Scientist: The target is a DUF6455 domain-containing protein from Alphaproteobacteria: MTEHRINAEHAALFDRMGQALGLDLEEEAIAGRMPFDEIADSVLRCKTCGTPQACKRWLDRIEGSAEVASATPNYCRNKELLSELLEMQR

The starting nanobody, numbered sequentially along its chain, is: EVQLVESGGGVVQPGGSLRLSCAASGFLSDNDLLYWYRQAAGIERELIASIIYGRFILYVDSVKGRFTISRDNSENTMYLQMNSLRAEDTGLYYCAKADGTYIPDSRGGGRRPDVWGQGTLVTVSS

This is the structural model for those sequences.
């Protein structure tokens, strides 16, 4: 009995968080605004978050609205990365 | 242990297309990190494309817009569609996978592939 399956779950949460901010994380990496290895590191950093259920509820609210969020929740372990990517889009 | 076998290499003219296949002998997990590398004569293998945790598809600048990586989970097969081929794309193309389940144990590059195919040769020449 293992926790191995949670990497794919956190990859989905990280991708959804980017989308909630209006970011296409694959395009950010392809365009060179995010280092090639950063995706895997970010997913594993997301696993250090102690509140994935709060993250899921937040994402469900954003996805169920017409809004694009201006920032991640404060607890997001990828807040700094995602903020940097948003600033580069300006 | 999963084994990987590449196929689809060959000789094409500049501007041509090839589709490479990477067949796995067993199940490819969503926790696997899946890669295509290439190696030109006399230089080290370079990563060119990846599928990370079954979700993110990444390319290096030199192939962006020309190559497309994909996978078919029902066939345990990964593909590399190569369009607008150039002479500098000539080389051995390898598929590879790494176990992305755990944070790397120590200071080694963590996400190094642990399984490699034997390679398929792509030659782009006029």
């Amino acid at each position: 009995m293992t926790e191995h399956r949670i990497n794919a779950e956190h990859a989905a949460l990280f991708d959804r968080m980017g989308q909630a901010l209006g970011l296409d994380l694959e395009e950010e990496a392809i365009a060179g605004r995010m280092p090639f290895d950063e995706i895997a590191d970010s997913v594993l950093r997301c696993k250090t978050c102690g509140t994935p259920q709060a993250c899921k509820r937040w994402l469900d609210r954003i996805e169920g609205s017409a809004e694009v969020a201006s920032a991640t929740p404060n607890y997001c372990r990828n807040k700094e990365l995602l903020s940097e990517l948003l600033e580069m889009q300006r | 242990e999963v084994q990987l076998v590449e196929s689809g290499g060959g000789v094409v003219q500049p501007g041509g297309s090839l589709r490479l296949s990477c067949a796995a002998s067993g199940f490819l997990s969503d926790n696997d990190l899946l890669y295509w590398y290439r190696q030109a004569a006399g230089i080290e293998r370079e990563l060119i494309a990846s599928i990370i945790y079954g979700r993110f598809i990444l390319y290096v600048d030199s192939v962006k817009g020309r190559f497309t990586i994909s996978r078919d989970n029902s066939e345990n097969t990964m593909y590399l569609q190569m369009n607008s081929l150039r002479a500098e794309d000539t080389g051995l193309y390898y598929c590879a996978k790494a176990d992305g389940t755990y944070i790397p144990d120590s200071r080694g590059g963590g996400r190094r592939p642990d399984v490699w195919g034997q390679g398929t040769l792509v030659t782009v020449s006029s």

Colleague: Every structure and binding outcome here is a prediction, with no experimental measurement behind it.

Scientist: Is predicted binding tighter or looser after Tyr53→Arg and Tyr59→Arg in the binder's CDR2?

Colleague: Looser. Two aromatic side chains become flexible and positively charged. Neither this variant nor the starting design can be placed reliably on the target, so contacts can't explain the drop. The starting design remains our baseline.

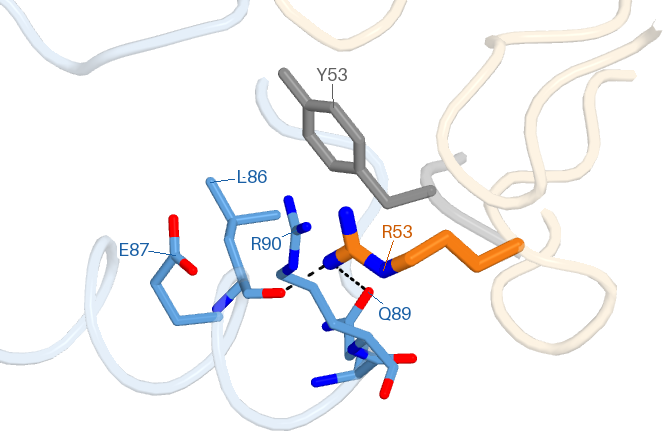
Tyr53→Arg near target Leu86, Glu87 and Arg90, with the old binder laid onto the new pose, the old side chain gray, the new one orange and target residues blue. Dashes in these pictures mark polar contacts in a single prediction; some don't hold up in repeat predictions, and the text doesn't count them.

Scientist: Is the variant with Tyr53→Leu and Phe56→Met, both in CDR2, predicted to be the better binder?

Colleague: No, predicted worse. Both positions stay hydrophobic but lose their rings. Aromatic shape may matter, though the binding geometry is still uncertain.

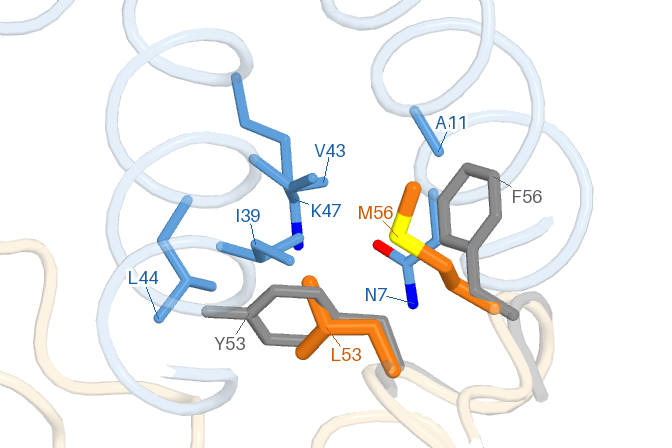
Tyr53→Leu and Phe56→Met near target Asn7, Ala11, Ile39 and Val43, with the old binder laid onto the new pose.

Scientist: Relative to the baseline, would Tyr102→Glu in CDR3 be expected to raise or lower binding?

Colleague: Neither; it would likely leave binding about the same. Trading a ring for an acid seems tolerated here, but no dependable interface emerges, and the mutation isn't kept.

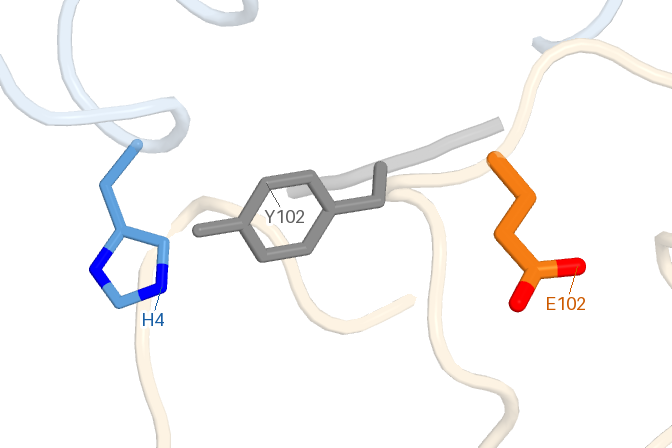
Tyr102→Glu, shown with target His4.

Scientist: Tighter or looser after Phe56→Val in CDR2 and Tyr102→Arg in CDR3?

Colleague: Looser, by prediction. One ring gives way to a small branched side chain and the other to a positive one. There are no trustworthy contacts to tell us which matters, and the baseline stands.

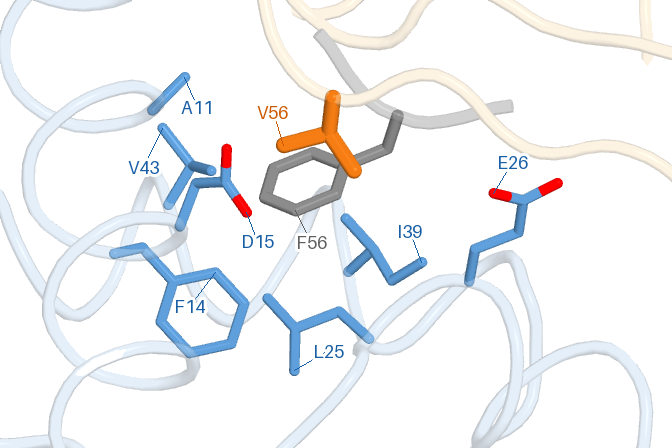
Phe56→Val among target Ala11, Phe14, Leu25 and Ile39.

Scientist: Is the Tyr53→Phe variant predicted to bind better?

Colleague: Yes, predicted better, and it becomes the baseline. The binder now has a credible position on the target, with Phe53 resting against target Asn7, Ala40, Val43 and Leu44. The mutation removes only a hydroxyl. That patch is mostly nonpolar, so it plausibly suits a bare ring better than one with a polar group to accommodate.

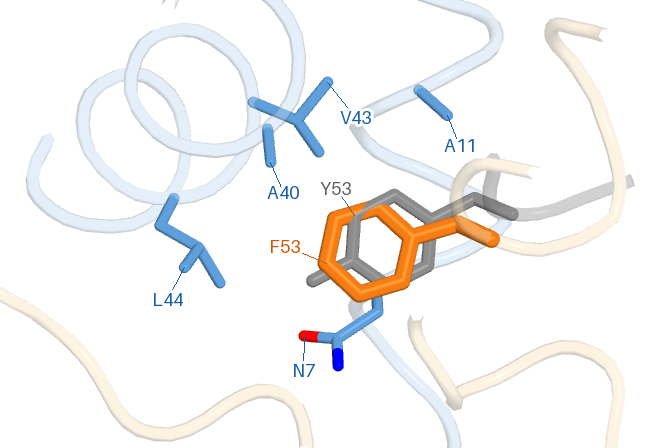
Tyr53→Phe among target Asn7, Ala40, Val43 and Leu44.

Scientist: Would Leu58→Lys in CDR2 with Asp105→Glu in CDR3 be expected to raise or lower binding?

Colleague: Lower it, most likely, and by a lot. Binder Leu58 lies against target Glu26, Ala29, Phe36 and Ile39 in the baseline, while Asp105 has no lasting contact. The variant has no reliable placement. Putting a charge into that largely hydrophobic patch is the likelier cause, though the two mutations aren't separated.

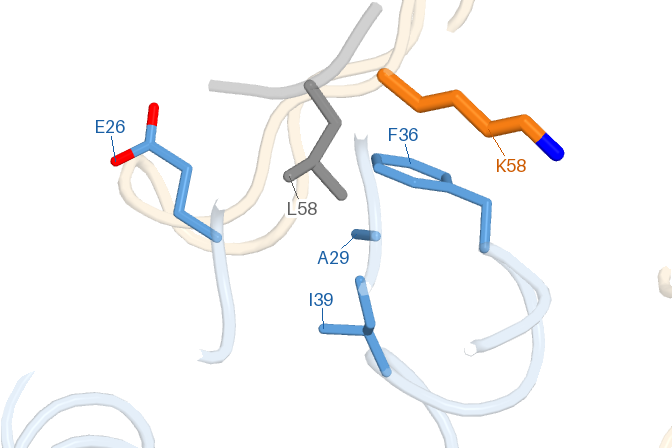
Leu58→Lys beside target Glu26, Ala29, Phe36 and Ile39.

Scientist: Tighter or looser with Arg55→Asn and Phe56→Arg in CDR2?

Colleague: Much looser, the prediction says. In the baseline, binder Arg55 covers target Ala11 and Ala12 and forms a salt bridge with Asp15. Binder Phe56 nestles among target Ala11, Phe14, Asp15, Glu26 and Ile39. With both replaced, no clear binding mode remains. Asparagine can't supply the charge, and an arginine one position along is probably a poor substitute for the ring.

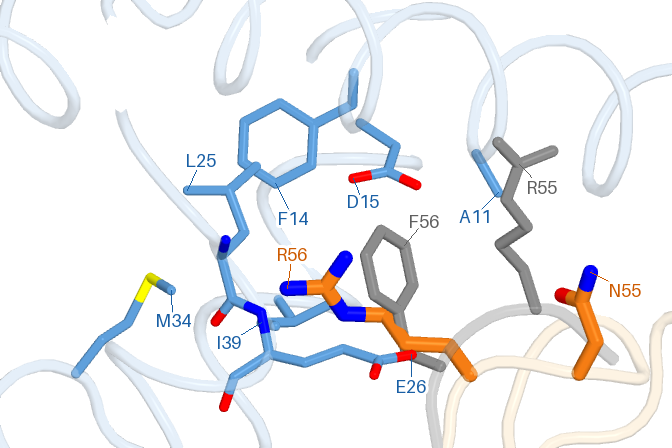
Arg55→Asn and Phe56→Arg near target Ala11, Phe14, Asp15 and Glu26, with the variant laid onto the earlier design's pose.

Scientist: Is the variant with Phe56→Val and Leu58→Val predicted to be the better binder?

Colleague: No, predicted far worse. These two CDR2 side chains share target Glu26 and Ile39 in the baseline, and shrinking both leaves the interface undefined. Hydrophobicity alone seems insufficient, perhaps because valine is too short to fill the same space.

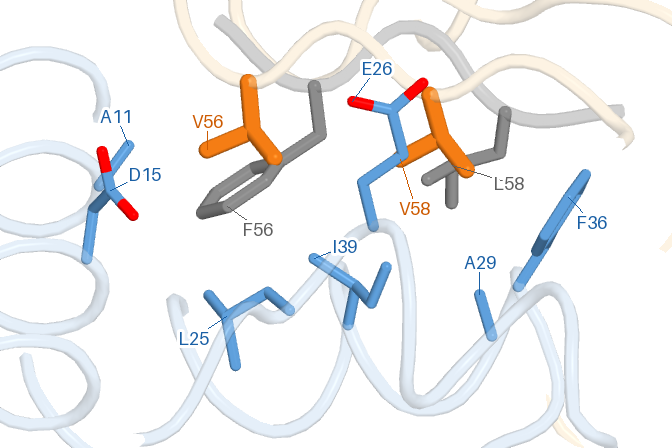
Phe56→Val and Leu58→Val near target Ala11, Glu26, Phe36 and Ile39.

Scientist: Would Phe56→Pro alone be expected to raise or lower binding?

Colleague: Lower it sharply, most likely. The ring that meets target Phe14 and Ile39 is gone, and so is any dependable placement. Proline also constrains the backbone, so a distorted CDR2 could add to the lost packing.

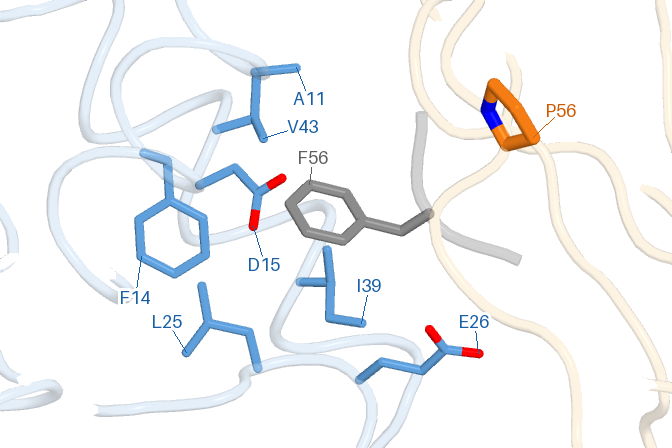
Phe56→Pro among target Ala11, Phe14, Glu26 and Ile39.

Scientist: Tighter or looser after Asn31→Tyr in CDR1 and Phe56→Asp in CDR2?

Colleague: Far looser, as modelled. In the baseline, binder Asn31 hydrogen-bonds to the backbone of target His4, Asn7 and Ala8, and bulky tyrosine is unlikely to reproduce that. Aspartate at 56 would put a negative charge near target Asp15 and Glu26. Either could explain why this variant has no convincing fit.

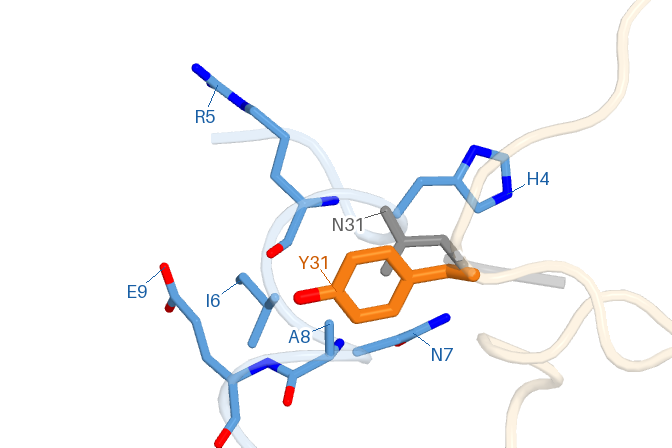
Asn31→Tyr near target His4, Asn7 and Ala8, with the variant laid onto the earlier design's pose.

Scientist: Is Gly100→Ile in CDR3 predicted to make a better binder?

Colleague: No, predicted comparable. The glycine only grazes target Glu3, Asn7, Leu44 and Lys47, and isoleucine just brushes Asn7 and Leu44. The added bulk finds no substantial packing, and glycine stays.

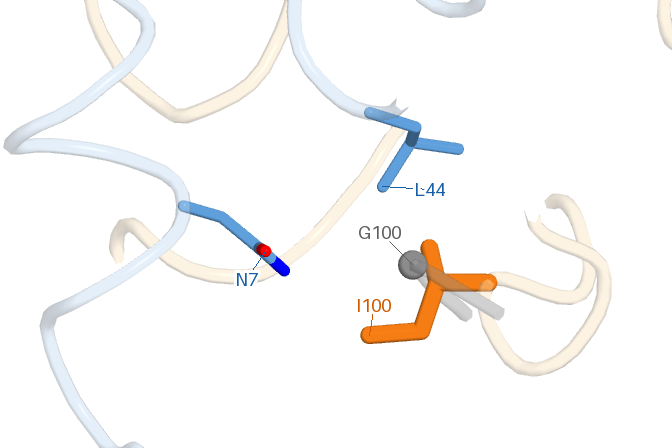
Gly100→Ile beside target Asn7 and Leu44.

Scientist: Would Ser50→Val in CDR2 with Arg111→Gly in CDR3 be expected to raise or lower binding?

Colleague: Raise it, most likely, and both join Phe53 in the baseline. The contacts don't explain the gain. Position 50 only skims target Phe36 before and after. Binder Arg111 gives up a salt bridge to target Asp41, leaving a glycine in faint contact with target Asp37. Binder Leu33 also loses packing against target Ala40, and binder Arg107 loses a salt bridge to target Glu84.

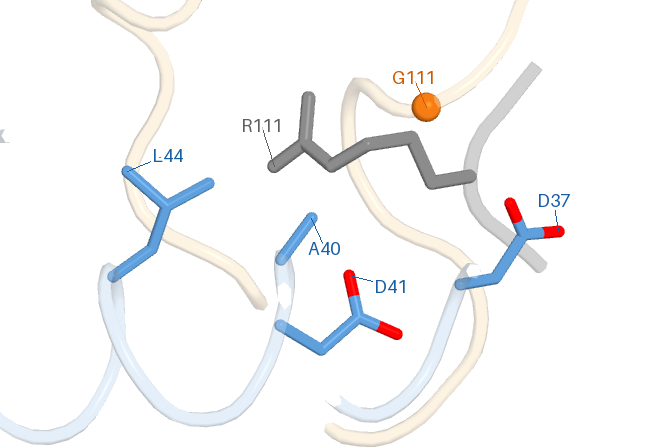
Arg111→Gly near target Asp37, Ala40, Asp41 and Leu44.

Scientist: Tighter or looser if Phe53→Tyr restores the hydroxyl in CDR2?

Colleague: Predicted much looser. Tyrosine hydrogen-bonds to target Asn7 and packs with Asn7, Ala11 and Val43, but leaves Ala40 and Leu44. The binder shifts, and despite some new packing elsewhere, its Asn31 loses hydrogen bonds to target Glu3 and Asn7, and its Ile52 leaves target Ala40. Accommodating the hydroxyl apparently costs more than its hydrogen bond returns. Phenylalanine is now favored over tyrosine in two backgrounds.

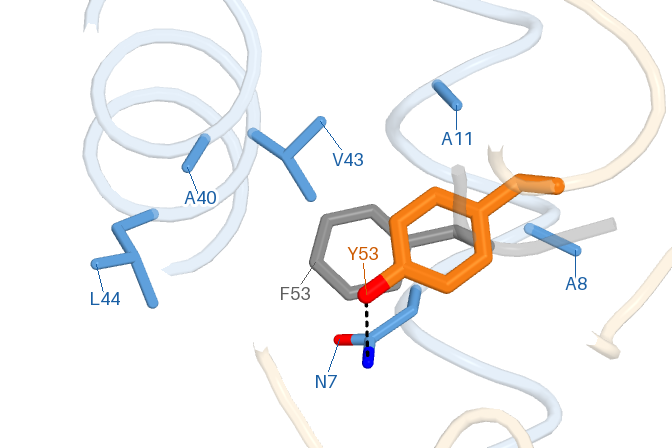
Phe53→Tyr among target Asn7, Ala11, Ala40, Val43 and Leu44.

Scientist: Is the variant with Gly54→Asp in CDR2 and Arg107→Asn in CDR3 predicted to bind better?

Colleague: No, predicted worse. Binder Asp54 gains a salt bridge to target Arg5, where glycine has no regular partner. However, position 107 loses its light contact with target Asp41, and binder Pro104 stops packing against target Leu44. A new salt bridge doesn't guarantee a net gain.

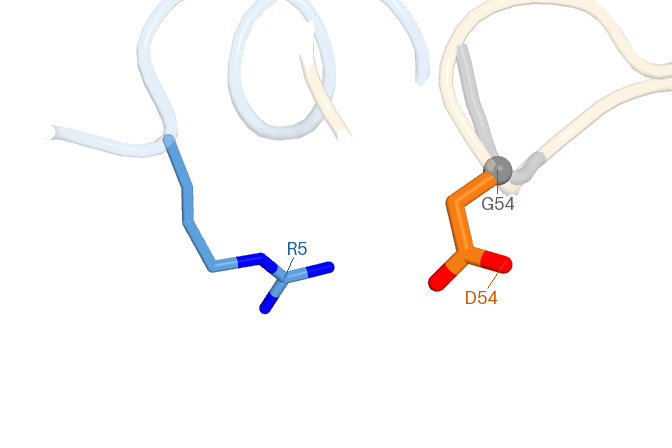
Gly54→Asp beside target Arg5.

Scientist: Would Gly100→Ala and Asp105→Tyr in CDR3 be expected to raise or lower binding?

Colleague: Lower it, most likely. Alanine keeps the backbone hydrogen bond that Gly100 makes to target Asn7 in this baseline and adds packing with target Leu44. Binder Ile103 also reaches target Thr48, while position 105 has no consistent contact either way. Nothing in those contacts accounts for the drop.

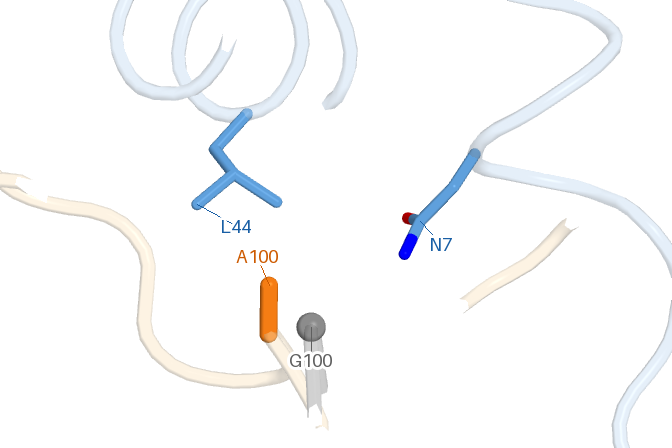
Gly100→Ala beside target Asn7 and Leu44.

Scientist: Tighter or looser after Leu33→Gln in CDR1?

Colleague: Looser, as computed. Leucine lightly touches target Ala40, whereas polar glutamine finds no steady partner. The binder moves, gaining packing with target Ala8, Ala11 and Phe36, but its Asn31 loses hydrogen bonds to target Glu3 and Asn7. The leucine may help position CDR1 despite its slight direct contact.

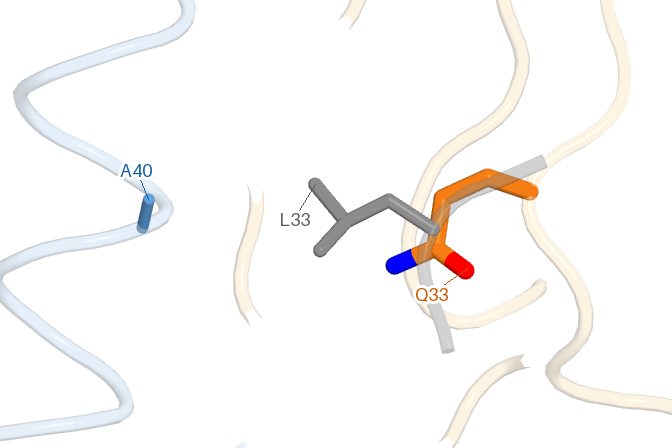
Leu33→Gln near target Ala40.

Scientist: Is the variant with Val50→Pro in CDR2 and Pro104→Leu in CDR3 predicted to be the better binder?

Colleague: No, predicted far worse. In the baseline, binder Val50 grazes target Phe36 and binder Pro104 sits against target Asp41 and Leu44. The variant can't be placed with confidence. Adding one proline and removing another could reshape both loops, so neither can be singled out.

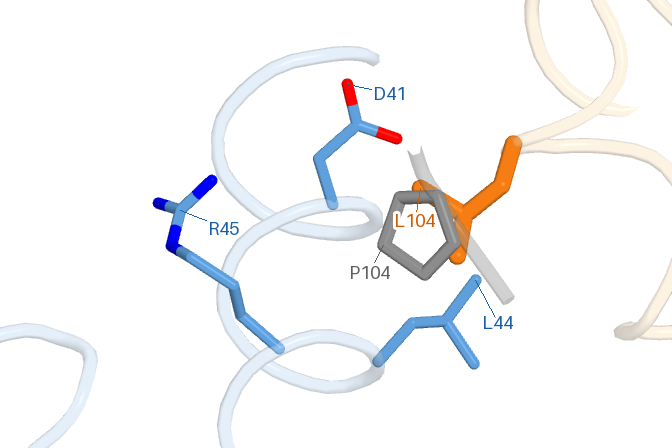
Pro104→Leu near target Asp41, Leu44 and Arg45.

Scientist: Would Thr101→Ser with Tyr102→Glu in CDR3 be expected to raise or lower binding?

Colleague: Raise it, most likely, and both are kept. Neither new residue holds a steady contact, and of the old pair only Tyr102 brushes target Leu44. The binder shifts so that its Leu33 and Ile52 meet target Phe36, while its Ile52 and Phe53 leave target Ala40. Binder Asn31 trades a hydrogen bond to the backbone of target Glu3 for one to Ala8. The benefit looks indirect. Tyr102→Glu alone is about neutral in the starting design, but that different background can't settle which mutation helps here.

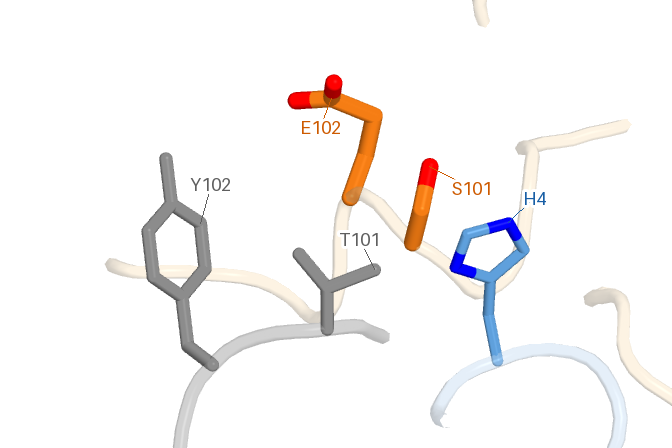
Thr101→Ser and Tyr102→Glu, shown with target His4.

Scientist: Which design comes out best overall?

Colleague: The one carrying Ser50→Val, Tyr53→Phe, Thr101→Ser, Tyr102→Glu and Arg111→Gly. It is predicted to bind far better than the start, with moderate confidence in its interface. Its sequence is: EVQLVESGGGVVQPGGSLRLSCAASGFLSDNDLLYWYRQAAGIERELIAVIIFGRFILYVDSVKGRFTISRDNSENTMYLQMNSLRAEDTGLYYCAKADGSEIPDSRGGGGRPDVWGQGTLVTVSS

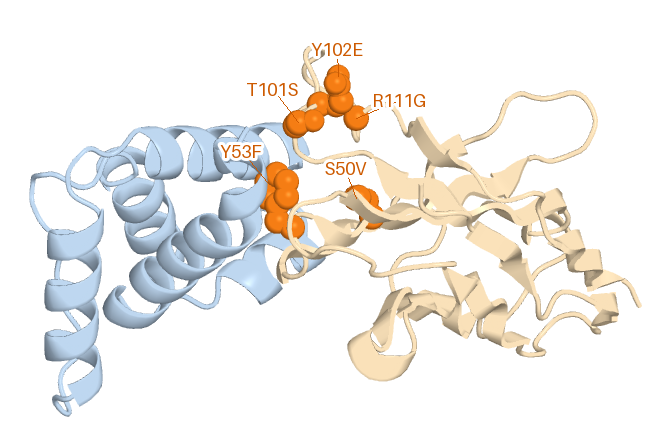
The whole final complex, with the target pale blue, the binder pale orange and side chains that differ from the start as orange spheres.

Scientist: So what does this target want from a binder?

Colleague: The predictions favor a hydrophobic CDR2 laid against the target's helices. In the final design, binder Phe53 meets target Asn7, Ala11 and Val43, and its advantage over tyrosine is the best-isolated lesson. Binder Phe56 fills a patch including target Phe14, Leu25, Met34 and Ile39. Every variant replacing it fares worse, though only proline is tried alone. Binder Ile52 and Leu58 cover target Phe36 and Ile39, with Leu33 from CDR1 joining them on Phe36.

Around that core, they favor a compact hydrogen-bonding residue, binder Asn31, at the backbone of target Asn7 and Ala8. Positive side chains meet the nearby acids, with binder Arg55 bridging to target Asp15 and Glu26, and binder Arg107 to target Asp41. Those three roles rest on modelled contacts and paired mutations, so they are less certain.

The predictions argue against shrinking or charging the hydrophobic core, adding polar groups at binder positions 33 or 53, and putting proline into CDR2. They also favor some mutations with little direct contact, so a bond gained or lost is best judged alongside how the whole binder sits.